# Computed mutations in a 71-residue minibinder against a MORN repeat variant

Target, MORN repeat variant from Nocardiopsaceae: MKRVEDTELEYDDYVAFYNGEVYTGEAVELGRNGEVIALTTYERGFEHGPSLEWYPGGQLREEGRVDMSRGAVGVWKTWHKDGTLAAERTFDDHGRMVSDREWDADGNVVKDKEYSPPR

Starting minibinder: SRLRAAVRRLLRRYAREINQELDDGGRFSPVEVYRIAYSGDLPAPVALLRRLAEAYPDFRDEEVDEVLAAA

Co-folded model of the target and the binder:
């Protein structure tokens, strides 16, 4: 899969282009030390597929998937800087959050909610 | 630019964290936040980030402050 730095993409009416062509592939953002801190996947110019973010230093901060028509879908996870799980959020097939469970750095549940999707 | 990319990333993050505000008479639409994050200009995304940071201080961290200061 093609990979470019996000700064090489241009956006016109919400569509991503690379060198004037509608972009399919990965786009990364680099941190101060040249490390990848974010990875976004595009299909035919729209965000679609894996989405990842890292803390400086390389620890995974957030992971999930995006659907171009719906936004976030499926299970999204976040981690604290020490690598312990911080959140699990579940999105339905329409990009709506249906659950949110969160933990503090000691592993205690600090939020545990289920939502009714909008009509 | 690096600033535009950072603003987009932070807006996308807010959209995932506030997704349930729509049913509670919410102040922001996650779908609209995503749309503005990918707009072709910078002033509108920056303005939205300021509004979100003010509305949801629990999600406002040092990175949000640094990005807003740079804008």
């Amino acid at each position: 899969m093609k990979r470019v730095e996000d700064t090489e993409l241009e956006y016109d009416d919400y569509v991503a282009f690379y060198n004037g062509e509608v972009y399919t592939g990965e786009a990364v953002e680099l941190g101060r030390n040249g490390e990848v801190i974010a990875l976004t996947t595009y299909e035919r110019g729209f965000e679609h597929g894996p989405s990842l973010e890292w803390y400086p230093g390389g620890q995974l901060r957030e992971e999930g998937r995006v659907d171009m028509s719906r936004g976030a879908v499926g299970v999204w996870k976040t981690w604290h800087k020490d690598g312990t799980l911080a959140a699990e959020r579940t999105f339905d097939d329409h990009g709506r959050m249906v659950s949110d469970r969160e933990w503090d750095a000691d592993g205690n549940v600090v939020k545990d909610k289920e939502y009714s999707p909008p009509r | 630019s690096r600033l535009r990319a950072a603003v987009r990333r932070l807006l996308r993050r807010y959209a995932r964290e506030i997704n349930q505000e729509l049913d509670d008479g919410g102040r922001f639409s996650p779908v609209e936040v995503y749309r503005i994050a990918y707009s072709g200009d910078l002033p509108a995304p920056v303005a939205l980030l300021r509004r979100l940071a003010e509305a949801y201080p629990d999600f406002r961290d040092e990175e949000v402050d640094e990005v807003l200061a740079a804008a």

No binding was measured for any of these designs; structures and outcomes alike are computed predictions.

## The site

MORN repeats are short β-hairpin units that stack into an elongated sheet. The target surface considered here is mostly strand, with contributions from neighboring loops. It mixes acidic residues (D6, E29, E47, E53, E62), aromatic ones (Y11, Y14, Y42, W76, F91, Y115) and basic ones (R61, R89, K111, K113).

In the starting design, binder helix 1 supplied a row of arginines. R8 paired with target D6, R9 with E29, R12 with E47, R13 with E53, and R16 with E53 and E62. The loop after that helix reached target F91, M97 and Y115, while Y38, in binder helix 2, met Y11, Y14, Y42 and E47.

## A5H and Q20I

Both mutations were made in the starting design. A5, in helix 1, rested on target E29; Q20, in the following loop, lay against Y115. The design was less likely to bind, by the model, and the starting design remained the running best. H5 moved to D6 and T7, I20 had no lasting target contact, and the R8 salt bridge with D6 disappeared. Loss of that charge pair may have contributed, but the two mutations cannot be separated.

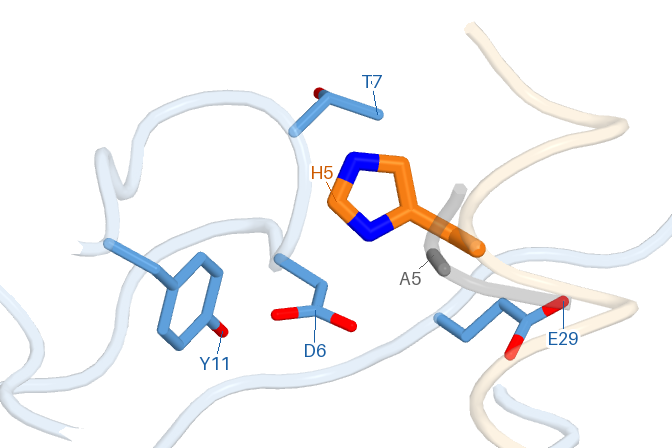
A5H, with the old side chain gray, the new one orange, and target residues D6, T7, Y11 and E29 blue. In every panel, a dashed line is a polar contact in that particular model; the text follows the consensus of the predictions, so the two can differ.

## R13Q and D23L

R13, in helix 1, formed a salt bridge with target E53 while sitting near the like-charged R61. D23, in the loop, touched P118. The pair was predicted to be deleterious, and the running best was unchanged. Q13 kept a hydrogen bond to E53, L23 moved to R96, and the binder shifted, losing the D61 salt bridge with target R61. Neutral glutamine cannot replace arginine's charge pairing, a plausible part of the loss.

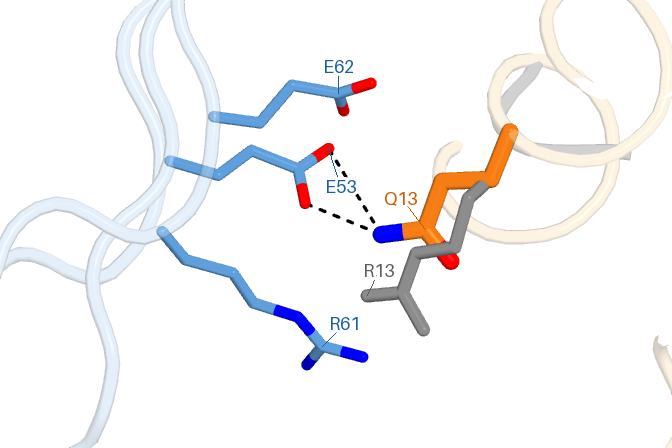
R13Q beside target residues E53, R61 and E62.

## R9H

This single mutation changed R9, in the middle of helix 1, which paired with target E29 and lay against E53. The result was a large predicted loss, so R9 stayed. The model could not place the variant with confidence, leaving no reliable new contacts to read. Histidine is shorter and usually carries little positive charge at neutral pH, so it is probably a weaker partner for two acids.

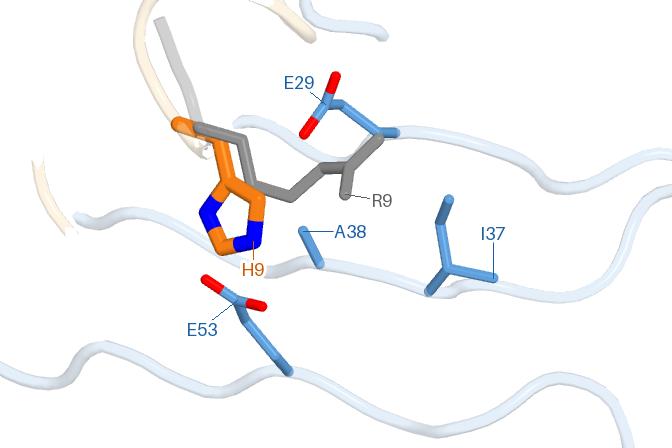
R9H, laid onto the earlier design's pose, near target residues E29, I37, A38 and E53.

## R16D

R16, near the end of helix 1, bridged target E53 and E62 and also lay over A72 and W76. Changing it alone to aspartate was predicted to be strongly deleterious, and the running best did not change. The binder adopted a different pose, with D16 against Y115. A negative side chain would be repelled by E53 and E62, which likely disfavored the original arrangement.

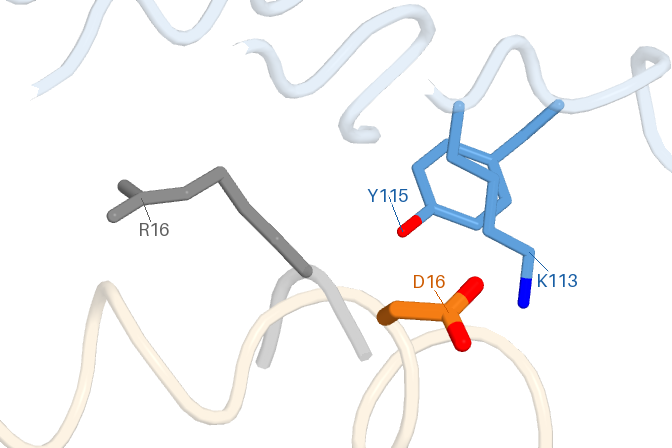
R16D near target residues K113 and Y115, with the old binder laid onto the new pose.

## N19Y, R35W and S39F

N19, in the loop after helix 1, touched target F91, R96 and M97 and hydrogen-bonded to the backbone of G95. R35, in helix 2, and S39, just after it, each only grazed Y14. Together the mutations made the design much less likely to bind, by the model, and they were not kept. In a different pose, Y19 met G95, W35 lost steady contact and F39 lay against Y14. Three bulky aromatics may have been hard to fit at once, though the contacts do not show which mattered.

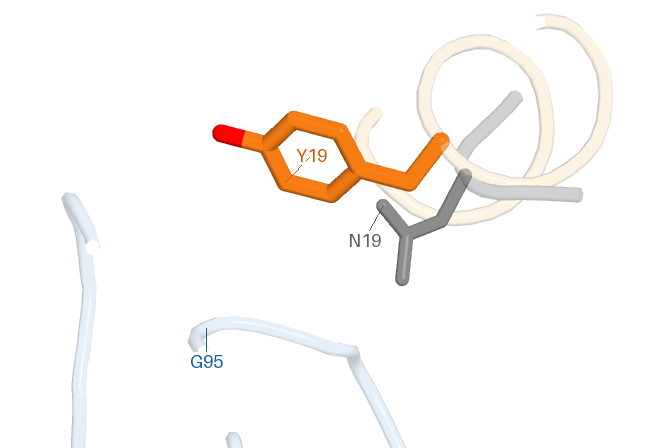
N19Y near target residue G95, with the old binder laid onto the new pose.

## Q20P and Y34R

Still in the starting design, Q20 contacted target Y115, and Y34, in helix 2, made slight contact with E47 and V66. This pair brought a predicted gain and became the running best. P20 had no steady contact of its own, but neighboring N19 now reached Y115, giving up its hydrogen bond at G95. R34 rested on G71. Arginine also adds positive charge near acidic E47, which may help, but credit cannot be divided between the two mutations.

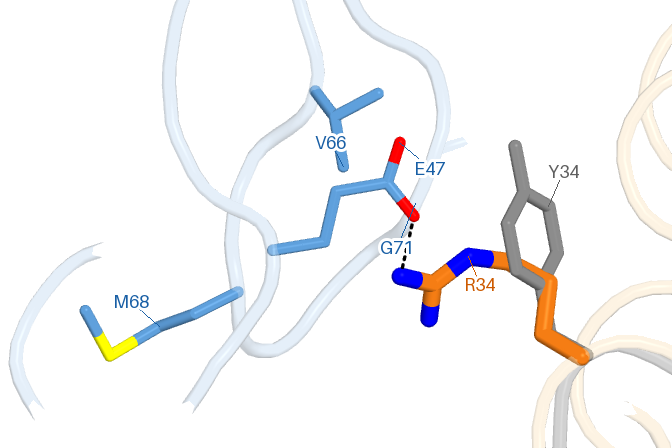
Y34R near target residues E47, V66, M68 and G71.

## R9L and R12G

In the new running best, R9 still paired with target E29 and touched E53, while R12 formed a salt bridge with E47 and a hydrogen bond to S51. Replacing both produced a large predicted loss, and both arginines were retained. No trustworthy placement emerged. The pair removes two positive charges facing acidic residues, a likely cause; glycine may also loosen the helix.

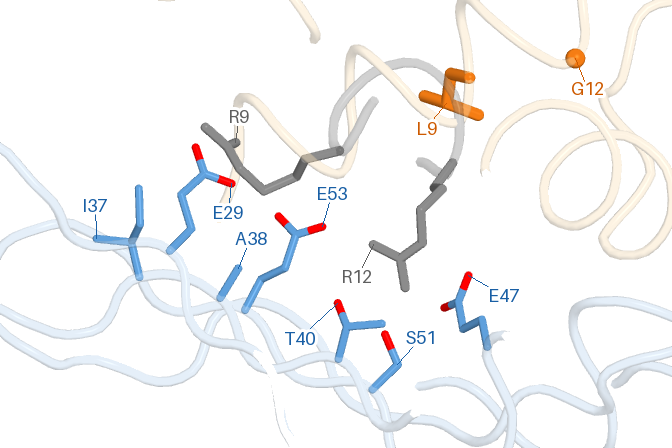
R9L and R12G, laid onto the earlier design's pose, near target residues E29, I37, A38, T40, E47, S51 and E53.

## N19D

N19 now lay against target M97 and Y115. Its change to aspartate, tested alone, was predicted to be neutral, and the running best stayed as it was. D19 formed salt bridges with K111 and K113 and a hydrogen bond to Y115. The acid suits those lysines, yet the new contacts brought no clear predicted advantage. Binder E17 also came near the like-charged E62, which might have offset some benefit.

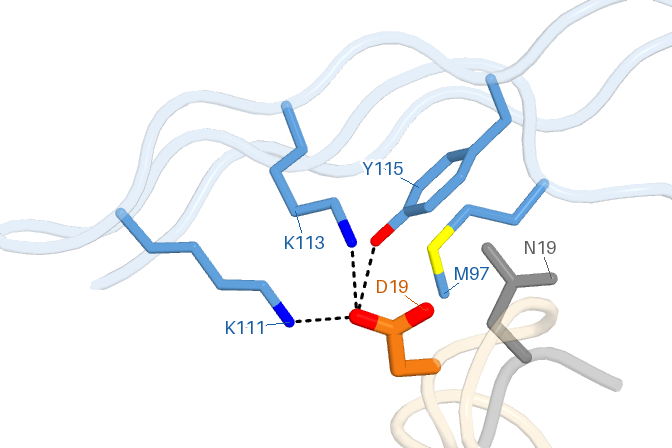
N19D near target residues M97, K111, K113 and Y115.

## A5Y, R16Y and R35I

A5 touched target D6 and E29, R16 bridged E53 and E62 while covering A72 and W76, and R35 lay against Y14. With all three changed, the model predicted a large loss, and none was carried forward. The variant had no dependable pose. Two positive charges were gone and a small residue had become bulky, but the result does not isolate a cause.

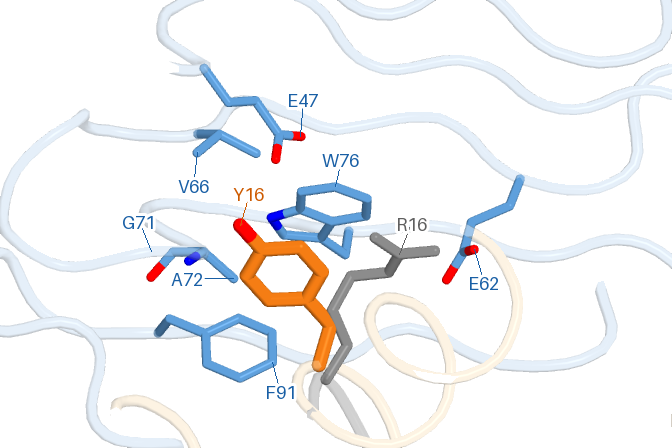
R16Y, laid onto the earlier design's pose, near target residues E47, E62, V66, G71, A72, W76 and F91.

## A5L, R9E and E21D

A5 rested on target D6 and E29, R9 paired with E29 and touched E53, and E21, in the loop, contacted Y115. The combination was predicted to be far worse than the running best, which was kept. Again, the binder could not be placed reliably. R9E would set a negative charge against two acids, the most evident chemical conflict, although the other changes may also have contributed.

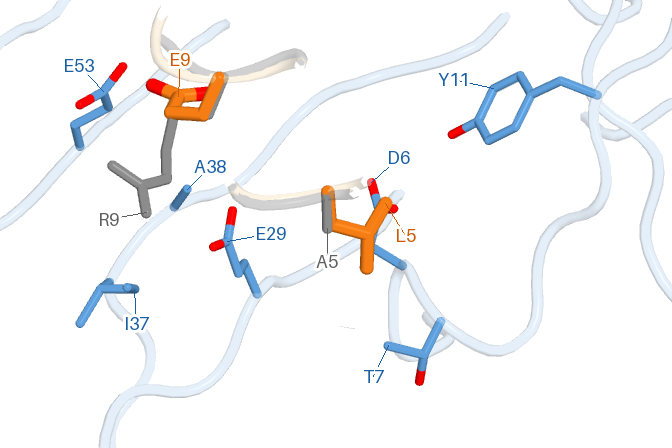
R9E and A5L, laid onto the earlier design's pose, near target residues D6, T7, Y11, E29, I37, A38 and E53.

## R16V, E17R and N19D

R16 still bridged target E53 and E62 and covered A72 and W76. E17 only brushed R89 and M97, and N19 touched M97 and Y115. Together, these mutations were predicted to be beneficial, and the design became the running best. V16 lay against W76 and F91, R17 took up a salt bridge with E62, and D19 paired with K111 and hydrogen-bonded to Y115. The inferred advantage is a better division of labor: a nonpolar residue by the aromatics and charged ones by opposite charges. The combination cannot show how much each contributed.

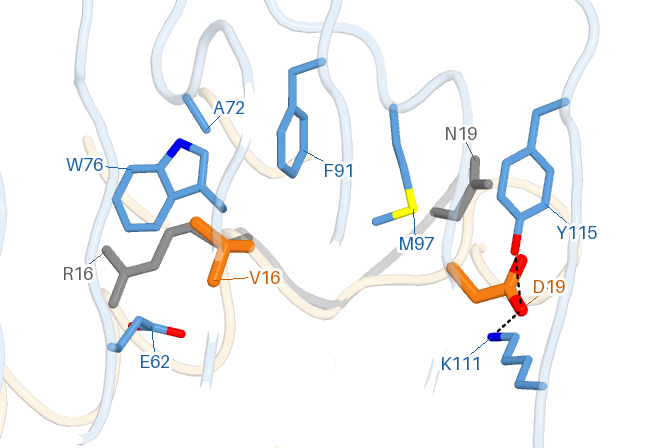
R16V and N19D near target residues E62, A72, W76, F91, M97, K111 and Y115.

## D19A, P20Y and Y38F

D19 now paired with target K111 and bonded to Y115, P20 touched M97 and Y115, and Y38 contacted Y11, Y42 and E47, with a hydrogen bond to E47. A large predicted loss followed, and the running best held. A19 touched only M97, Y20 met R96 and M97, and F38 lay on Y14 and E47. Losing the acid at 19 and the hydroxyl at 38 removed polar contacts, a plausible but unseparated explanation.

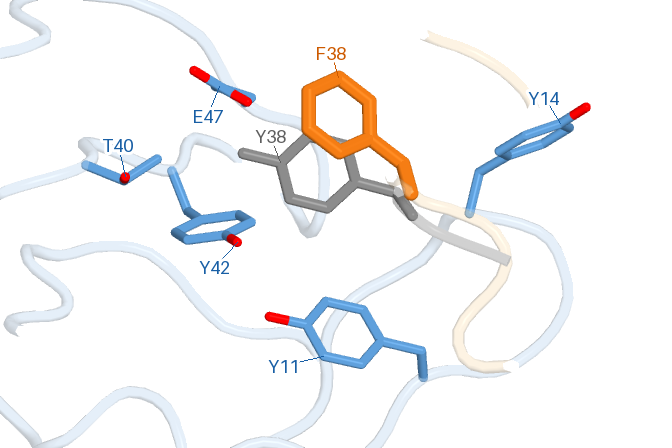
Y38F near target residues Y11, Y14, T40, Y42 and E47.

## D19L, E63R and E66I

D19 held its contacts with target K111 and Y115. In helix 4, E63 sat near like-charged E53, while E66 formed a salt bridge with R32. The design became much less likely to bind, by the model, and was set aside. R63 did pair with E53, but it also crowded R61; L19 and I66 had no steady contacts. The binder shifted and R13 lost E53. Removing two acids that faced basic residues may have outweighed the new pair.

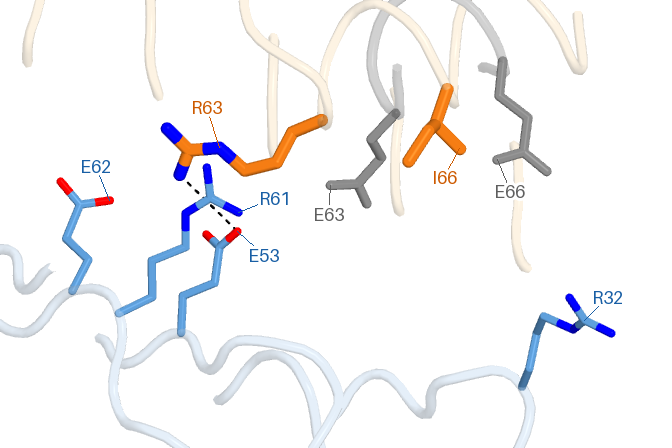
E63R and E66I near target residues R32, E53, R61 and E62.

## R13W, S39L and D61Y

R13 paired with target E53, S39 touched Y14, and D61, in a loop, formed a salt bridge with R61. The three changes were predicted to be strongly deleterious, leaving the running best in place. W13 only skimmed R61, L39 had slight contact with Y14, and Y61 hydrogen-bonded to E53 and R61. Other salt bridges appeared elsewhere, so contacts alone do not fully explain the loss. The missing charge pairs at 13 and 61 are likely contributors.

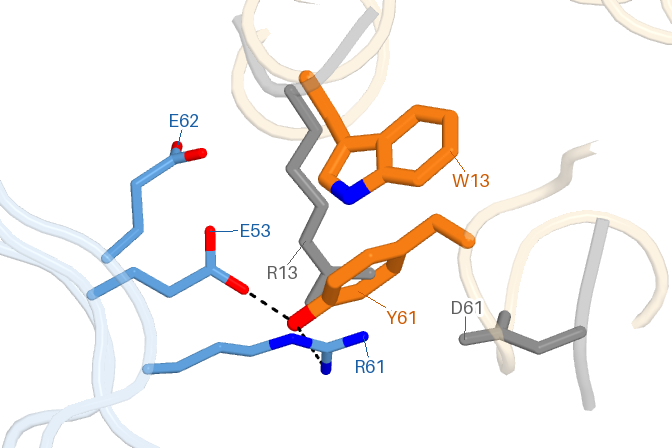
R13W and D61Y near target residues E53, R61 and E62.

## V16E, D19E and E66R

V16 lay against target W76 and F91, D19 paired with K111 and touched Y115, and E66 paired with R32. The outcome was a large predicted loss, and all three original residues remained. The variant's pose was too uncertain to interpret. E16 would bring negative charge close to E62, and R66 would face another arginine; either clash could contribute.

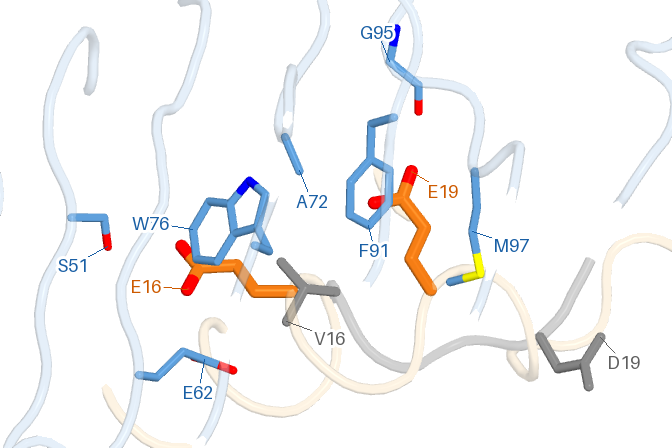
V16E and D19E, laid onto the earlier design's pose, near target residues S51, E62, A72, W76, F91, G95 and M97.

## Y38R

Y38, in helix 2, touched target Y11, Y42 and E47 and hydrogen-bonded to E47. Changed alone to arginine, it gave a predicted gain and became the running best. R38 formed a salt bridge with E47, hydrogen-bonded to the backbone of Y14, and lay against Y11, Y14 and F46. A long, positive side chain can pair with the acid while resting on the aromatics, which probably explains the improvement.

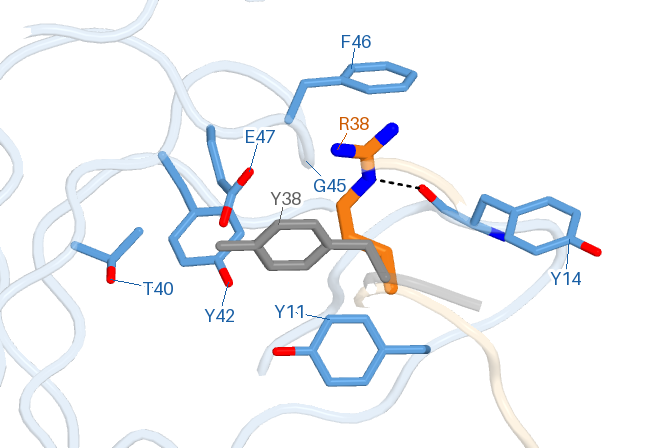
Y38R near target residues Y11, Y14, T40, Y42, G45, F46 and E47.

## The overall best

The Y38R design finished as the overall best, with a large predicted gain over the start. It carries R16V, E17R, N19D, Q20P, Y34R and Y38R.

Final minibinder: SRLRAAVRRLLRRYAVRIDPELDDGGRFSPVEVRRIARSGDLPAPVALLRRLAEAYPDFRDEEVDEVLAAA

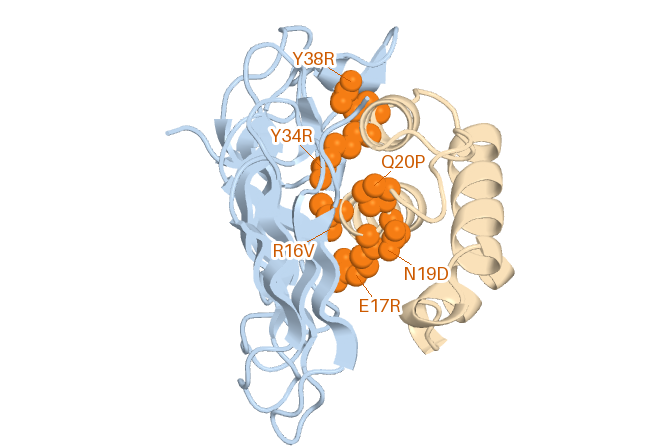
The whole final complex, with the target pale blue, the binder pale orange, and side chains that differ from the start shown as orange spheres.

## What this target wants from a binder

The predictions favor a positively charged helix 1 against the target's acidic residues. R9 has the clearest support: histidine alone brought a large predicted loss, and designs with leucine or glutamate there also fell far behind. R12 and R13 are best kept as arginine for E47 and E53, though their replacements were tested only in combinations.

Position 16 favors a nonpolar side chain beside W76 and F91, with R17 nearby to pair with E62. Valine's support comes from a group of mutations, but aspartate alone was strongly disfavored. At position 19, aspartate suits K111 and Y115; by itself it was neutral, so its value may depend on its neighbors.

In helix 2, arginine at 38 has direct support, serving both E47 and the surrounding aromatics. R34 and P20 arrived together, so their separate merits remain open. Keeping A5 small, and D61 and E66 acidic opposite R61 and R32, is a reasonable but less certain choice, because changes there were always combined with others.

What the predictions advise against is most clearly acid facing E29, E53 or E62, and loss of the arginine at position 9. Added bulk in the loop or at the edge of helix 2 also fared poorly, though never in isolation.